A nanobody against a FeoA domain protein

A methionine on a strand, just ahead of a proline-rich loop, marks the binding site on this FeoA domain protein from Candidatus Methanollivieraceae. The binder is a 120-residue nanobody.

Target sequence: MTSLNDVEPETTMIVDRIEGDIVIKANLNMVGIFEGVELTVVDTMAPPSKRELYVTTKIGEELVTIGRGLAGKILVS

Starting binder: QVQLQESGGGLVQPGGSLRLSCAASGSTDGILYMGWYRQDPGKGRELVALINVYGRTYYAGSVKGRFTISRDNAKNTVYLEMSSLKPEDTAVYYCNAIVAYSSDFAVQFWGQGTQVTVSS

In silico complex, binder last:
């Protein structure tokens, strides 16, 4: 079990656990991230104008992009 | 706060070519990705091609080798060069941008779509 932040691009993982309170979990669930879902990491990057890193995942045909702080709460295997 | 304007759709014969364009305007400095989806009537959207702000590209298997996505960073414009078109490529093609606005989530913006019809 590892943090989503440590997953290499083009790697498919299953969400084991989401850390954080009920609001964090509900917001992630709304974008399709919940325990048992299969996701593939597409890339991790920052836009040129910002220093913040974002993780982009593919779940089915949908892309979900979240900040690295939030991605660190998602444990996968 | 990002506006996307598509152009270049139309009717072509099988084996033909088209070039789609999508110009982004507004608050564009947070753009992470731009890309193209397509949708047949009654179906969900399918990711076709994606390009990140640094030029890395991703393609659906069904279009790899036939479609090329590219980006003109100076114009905030992406292009989809479509060749060897098949009737199954017939769809409404939507431009999409993924933009970093908050520390937690990116926001997606969509164009209005452009019809591509490949007549058999």
């Amino acid at each position: 079990m590892t943090s989503l932040n440590d997953v290499e691009p083009e790697t498919t993982m299953i969400v084991d656990r989401i850390e954080g309170d009920i609001v964090i979990k509900a917001n992630l669930n709304m974008v399709g991230i919940f325990e048992g879902v299969e996701l593939t990491v597409v890339d991790t990057m920052a836009p040129p104008s910002k220093r913040e890193l974002y993780v982009t995942t593919k779940i089915g045909e949908e892309l979900v992009t979240i900040g690295r702080g939030l991605a660190g709460k998602i444990l996968v295997s | 706060q990002v506006q996307l304007q598509e152009s270049g759709g139309g009717l072509v014969q099988p084996g033909g070519s088209l070039r789609l364009s999508c110009a982004a305007s507004g608050s564009t400095d947070g753009i992470l990705y731009m890309g193209w989806y397509r949708q047949d009537p009654g179906k969900g959207r399918e990711l076709v091609a994606l390009i990140n702000v640094y030029g890395r590209t991703y393609y659906a298997g069904s279009v790899k080798g036939r479609f090329t996505i590219s980006r003109d960073n100076a114009k905030n414009t992406v292009y989809l060069e479509m060749s060897s078109l098949k009737p199954e490529d017939t769809a409404v093609y939507y431009c999409n941008a993924i933009v970093a606005y908050s520390s937690d989530f990116a926001v997606q913006f969509w164009g209005q779509g452009t019809q591509v019809t490949v007549s058999s």

Numbering is sequential along each chain, with no antibody scheme. The binder's CDR1 and CDR2 loops gather around that methionine, the target's Met45, while CDR3 follows the target strand from Leu63 to Gly67 and reaches a helical patch. Nothing here is measured in a laboratory: the structures are predicted, and each outcome is computed from the modelled interface. Every trial edits the best design so far and is compared with it.

Trial 1. Gly30 to Ser in CDR1 comes with Asn52 to His and Tyr54 to Asn in CDR2. Gly30 grazes the target's loop, Asn52 hydrogen-bonds to target Asp43, and Tyr54 covers target Met45 and Pro48 while bonding to the Ala46 backbone. When you put these edits into the binder, predicted affinity falls, and they are dropped. Ser30 and His52 find no lasting partner, and Asn54 only brushes target Met45. Losing the aromatic cover is a plausible cause, though no edit is isolated.

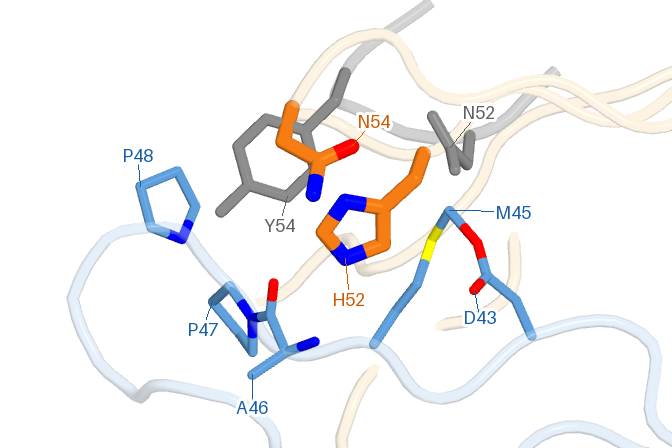
Binder Tyr54 to Asn and Asn52 to His, with old side chains gray, new ones orange, and target residues including Asp43, Met45 and Pro48 blue. The close-ups each come from a single predicted structure, whose polar contacts are dashed; some don't hold up in repeat predictions, and the text doesn't count them.

Trial 2. Gly30 to Leu joins two CDR3 edits, Ile98 to Gln and Ala100 to Phe. Gly30 skims the target's loop, Ile98 rests on target Leu63 and Thr65, and Ala100 meets target Tyr54. One would expect this variant to bind far more weakly, and it is discarded. No reliable bound structure emerges. Added bulk or a polar amide against the target's leucine could each be responsible.

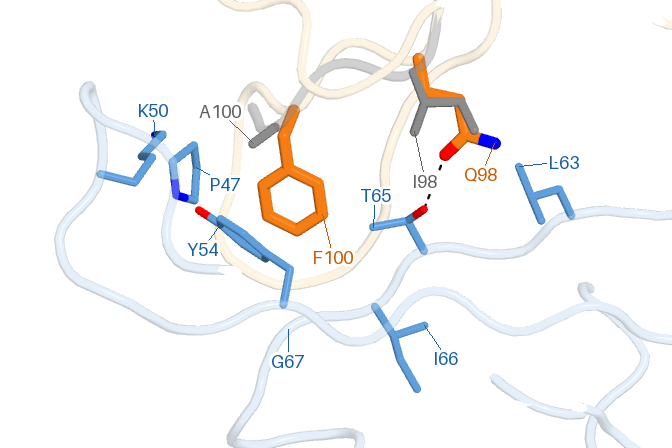
Binder Ala100 to Phe and Ile98 to Gln, with target Tyr54, Leu63 and Thr65.

Trial 3. The edits are Leu32 to Phe in CDR1, and Ser102 to Arg and Asp104 to Pro in CDR3. Leu32 nestles among target Met45, Pro47 and Tyr54; the backbones of Ser102 and Asp104 bond to target Tyr54 and Gly67, respectively. The binder bearing these edits is predicted to engage the target far less tightly, and is set aside. Its placement is too uncertain to show contacts. Phenylalanine may crowd the leucine's niche, or proline, lacking an amide hydrogen, may disturb backbone pairing.

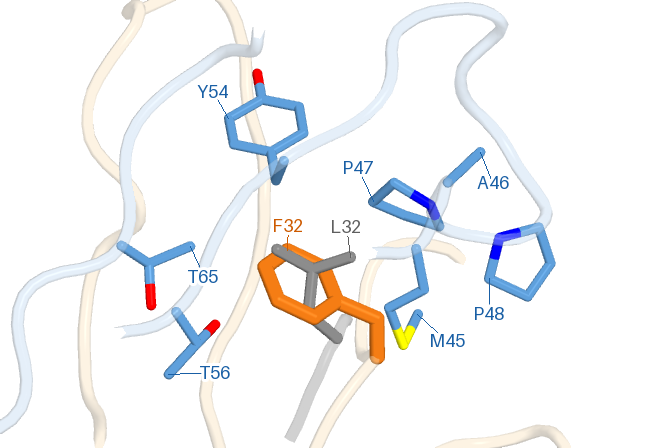
Binder Leu32 to Phe, with target Met45, Pro47 and Tyr54.

Trial 4. Arg56 to Lys alters a CDR2 residue that forms a salt bridge with target Glu10. When you make this edit, predicted affinity holds, and arginine stays. The lysine keeps the charge but makes no persistent contact, suggesting that the bridge contributes little.

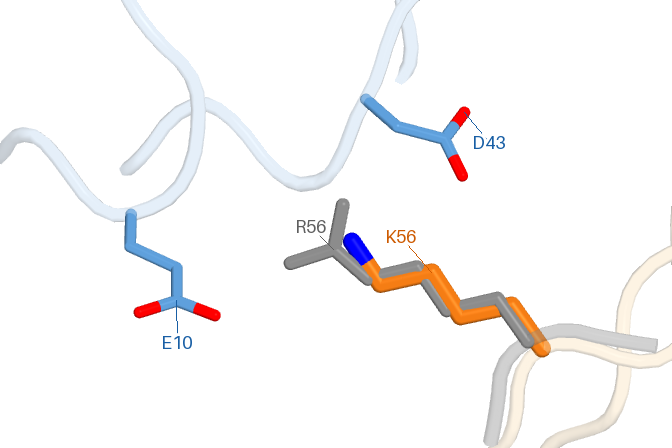
Binder Arg56 to Lys, with target Glu10 and Asp43.

Trial 5. Arg56 to Leu replaces the same partner of target Glu10 with a hydrocarbon side chain. One would expect the variant to bind more weakly, so it is not kept. Leu56 leans on target Met45. Since lysine loses the bridge without penalty, the likelier problem is a nonpolar group near the target's acidic residues.

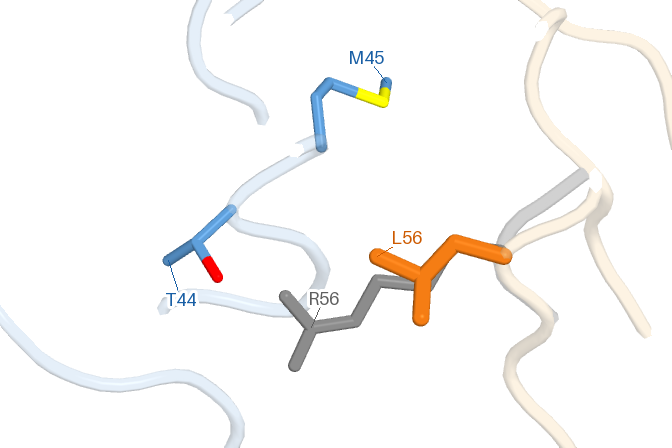
Binder Arg56 to Leu, with target Thr44 and Met45 and the old binder laid onto the new pose.

Trial 6. Asn52 to Ser shortens a CDR2 side chain that bonds to target Asp43 and touches Met45. The binder bearing Ser52 is predicted to engage the target more tightly, and becomes the best design so far. Serine retains the methionine contact but not the hydrogen bond, and binder Tyr58 loses its bond to the target's Val42 backbone. These losses do not explain the gain; a smaller residue may simply fit better here.

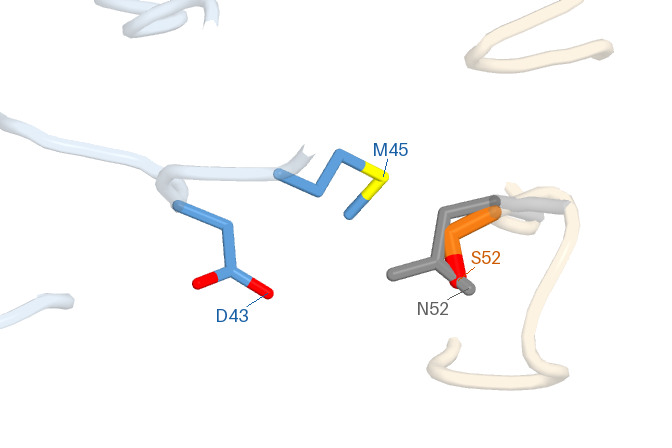
Binder Asn52 to Ser, with target Asp43 and Met45.

Trial 7. Ile98 to Ser and Ser103 to Ile both fall in CDR3. Ile98 lies across target Leu63 and Thr65, while Ser103 scarcely reaches target Tyr54. When you introduce the pair, predicted affinity falls sharply, and both are dropped. Ile103 finds target Glu52, but Ser98 leaves Leu63, and binder Gln108 loses its bond to that leucine's backbone. Both polar replacements of Ile98 belong to much weaker predictions, hinting that its hydrophobic contact matters, although neither is tested alone.

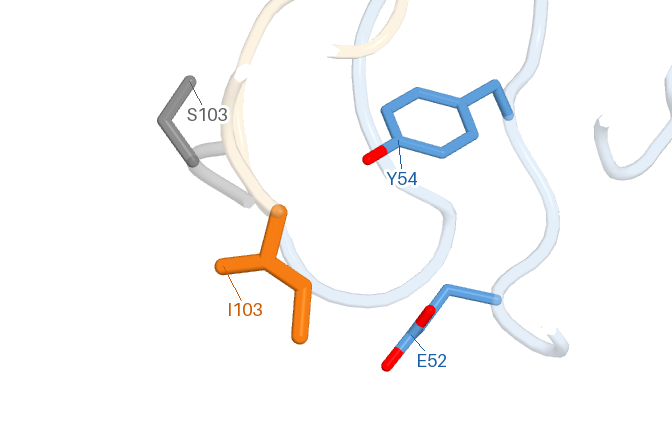
Binder Ser103 to Ile, with target Glu52 and Tyr54.

Trial 8. Asp29 to Pro and Leu32 to Arg in CDR1 accompany Phe105 to Tyr in CDR3. Asp29 bonds through its backbone to target Ser49, Leu32 sits against target Met45 and Pro47, and Phe105 occupies the helical patch around target Leu28, Val31 and Leu70. One would expect far weaker binding from this variant, and it is discarded. No dependable complex is predicted. A charge in the leucine's nonpolar niche is one suspect, and a proline constraining CDR1 is another.

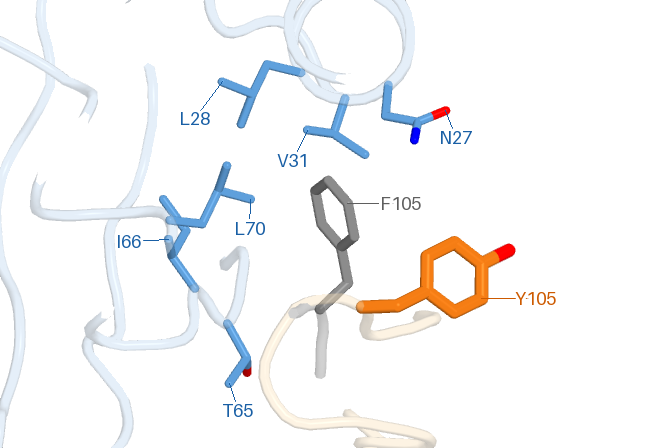
Binder Phe105 to Tyr, with target Asn27, Leu28, Val31 and Leu70.

Trial 9. Val53 to Trp in CDR2 is paired with Asp104 to Gln in CDR3. Val53 touches target Pro48; Asp104 pairs its backbone with target Gly67 and rests on Leu70. The binder bearing both is predicted to engage the target less tightly, and is not kept. Gln104 preserves the aspartate's contacts. Trp53 touches target Met45 and Pro48, but binder Tyr54 slips off Pro48, so the large ring may displace its neighbour.

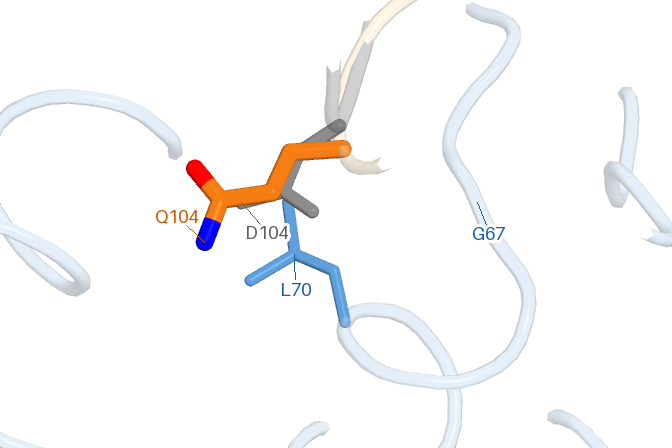
Binder Asp104 to Gln, with target Gly67 and Leu70.

Trial 10. CDR3 receives Ser103 to Pro, Ala106 to Gly and Gln108 to His. Ser103 grazes target Tyr54, Ala106 rests on target Thr65 and pairs with its backbone, and Gln108 bonds to the target's Leu63 backbone. When you put these into the binder, predicted affinity rises, and all three are carried forward. The hydrogen bonds survive, Gly106 gives up the side-chain contact, and His108 adds packing against target Leu63. That packing may help, as may stiffening by Pro103, which makes little contact itself; their shares cannot be separated.

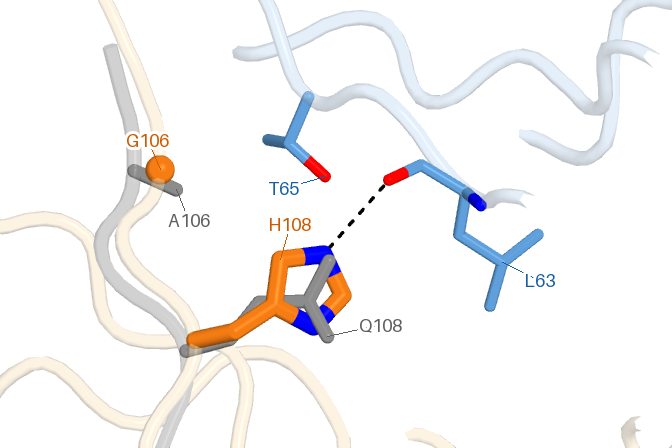
Binder Ala106 to Gly and Gln108 to His, with target Leu63 and Thr65.

Trial 11. Arg56 to Asn removes a CDR2 charge that now pairs with target Asp43. One would expect the variant to bind about as tightly, and arginine stays. Asn56 hydrogen-bonds to the same aspartate. Taken with lysine and leucine, this suggests that the position favors polarity without needing charge.

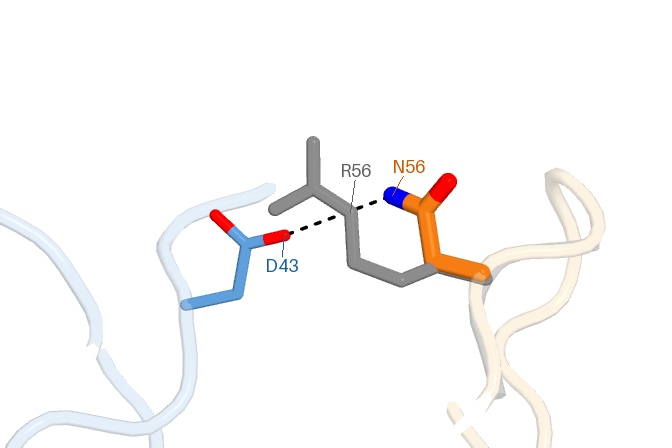
Binder Arg56 to Asn, with target Asp43.

Trial 12. Tyr33 to Lys replaces a CDR1 ring lying against target Met45 and Thr56. The binder bearing Lys33 is predicted to engage the target far less tightly, and is dropped. Lysine still touches both residues, bonds to target Thr56 and forms a salt bridge with target Asp43, while binder Arg56 loses its own. The new polar contacts apparently cannot replace a broad aromatic face against the methionine.

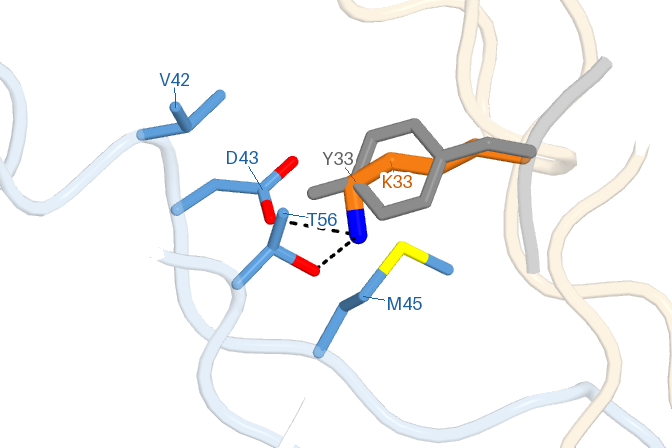
Binder Tyr33 to Lys, with target Asp43, Met45 and Thr56.

Trial 13. Gly30 to Ser, Val53 to Gly and Pro103 to Ser change one residue in each CDR. Val53 touches target Pro48, while Gly30 skims the target's loop and Pro103 skims its Tyr54 and Gly67. When you combine these edits, predicted affinity falls steeply, and none is kept. Ser30 and Gly53 hold no contact, binder Ser52 leaves target Met45, and binder Tyr54 loses its bond to target Ala46. Binder Tyr33 gains hydrogen bonds, but looser CDR2 and CDR3 loops may outweigh them.

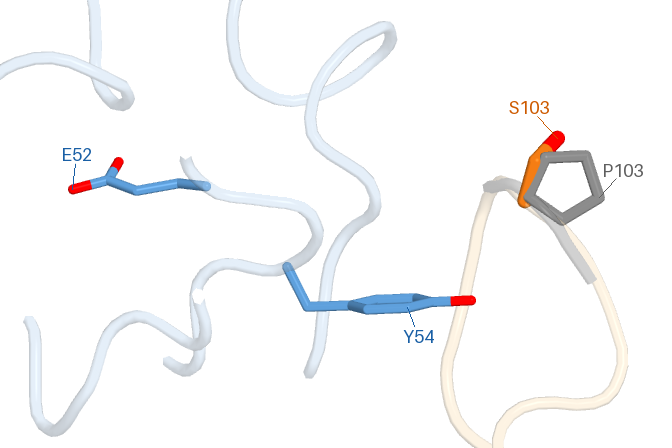
Binder Pro103 to Ser, with target Glu52 and Tyr54.

Trial 14. Asp29 to Asn and Tyr33 to Lys in CDR1 come with Tyr58 to Asn in CDR2. Asp29 bonds to target Ser49, Tyr33 covers target Met45 and Thr56, and Tyr58 just reaches target Lys58. One would expect this variant to bind far more weakly, and it is discarded. The binder shifts: Lys33 bridges to target Asp43 and Glu52, Asn58 bonds to the target's Val42 backbone, Asn29 loses contact, and binder Leu32 leaves target Met45 and Pro47. Given its effect alone, Lys33 could account for the decline.

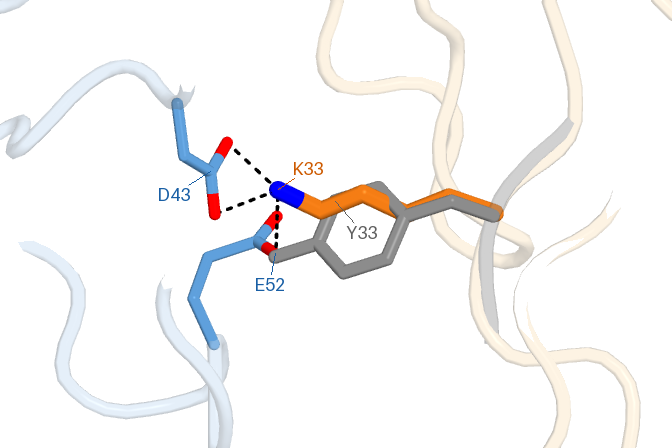
Binder Tyr33 to Lys, with target Asp43 and Glu52 and the old binder laid onto the new pose.

Trial 15. Phe105 to Tyr adds a hydroxyl to the CDR3 ring that touches target Asn27, Leu28, Val31 and Leu70. The binder bearing Tyr105 is predicted to engage the target about as tightly, and phenylalanine stays. Tyrosine loses the asparagine but keeps the hydrophobic partners, so either ring seems to suit. This points to the CDR1 edits as the likelier trouble in trial 8.

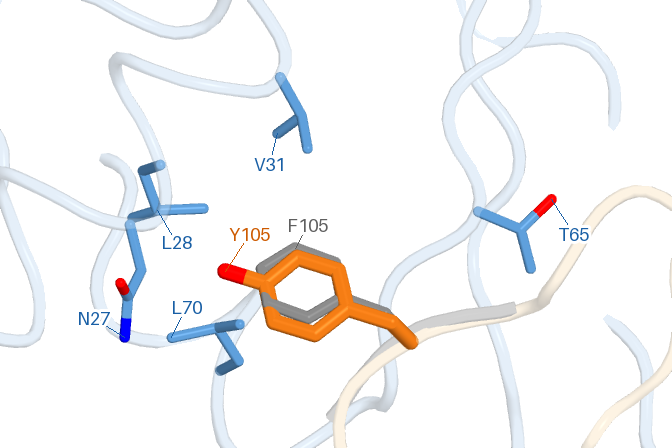
Binder Phe105 to Tyr, with target Asn27, Leu28, Val31 and Leu70.

Trial 16. Gly30 to Ser in CDR1 joins Ala100 to Val in CDR3. Gly30 brushes target Pro47 and Ser49; Ala100 touches target Pro47 and Tyr54 and bonds through its backbone to target Lys50. When you put both into the binder, predicted affinity rises, and they are kept. Ser30 hydrogen-bonds to target Ser49, Val100 retains the alanine's contacts, and the backbone of binder Tyr101 gains a bond to target Lys50. Valine may fill the space better. Ser30 makes no lasting contact in trials 1 and 13, so any benefit probably depends on its surroundings.

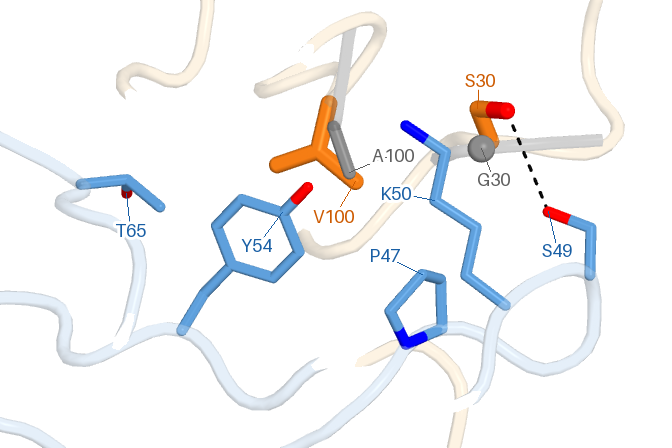
Binder Ala100 to Val and Gly30 to Ser, with target Pro47, Ser49, Lys50 and Tyr54.

This last variant is the best overall, with a confidently modelled interface and far tighter predicted binding than the start. It carries Gly30 to Ser, Asn52 to Ser, Ala100 to Val, Ser103 to Pro, Ala106 to Gly and Gln108 to His.

Final binder: QVQLQESGGGLVQPGGSLRLSCAASGSTDSILYMGWYRQDPGKGRELVALISVYGRTYYAGSVKGRFTISRDNAKNTVYLEMSSLKPEDTAVYYCNAIVVYSPDFGVHFWGQGTQVTVSS

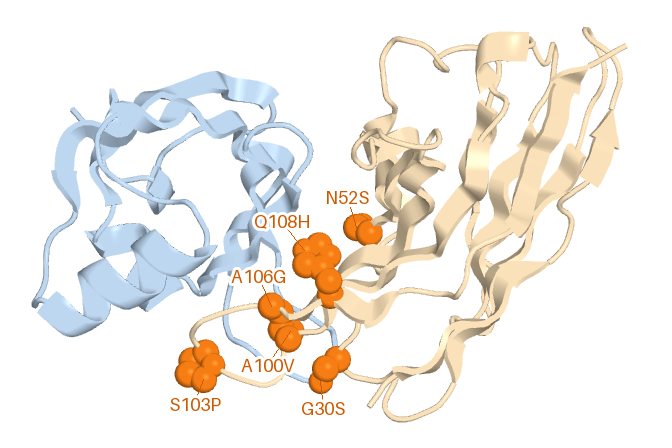
The final complex, with the target pale blue, the binder pale orange and side chains that differ from the start as orange spheres.

The predictions favor a binder that surrounds the target's Met45 and proline-rich loop with nonpolar surface. The clearest cases are the binder's aromatic Tyr33 and small Ser52; grouped edits also support Leu32, Val53, Tyr54 and Val100. Along the target's Leu63 to Gly67 strand, they favor hydrophobic Ile98 and backbone pairing through binder positions 104 and 106, with Pro103 and His108 alongside. The target's helical patch accepts phenylalanine or tyrosine at binder position 105. Binder position 56 suits a polar side chain, charged or not, and Ser30 can reach target Ser49.

The predictions argue against lysine at binder position 33, even with its salt bridge, and against leucine at 56. Less firmly, they discourage polar residues at 98, bulky ones at 32, 53 and 100, and glycine at 53.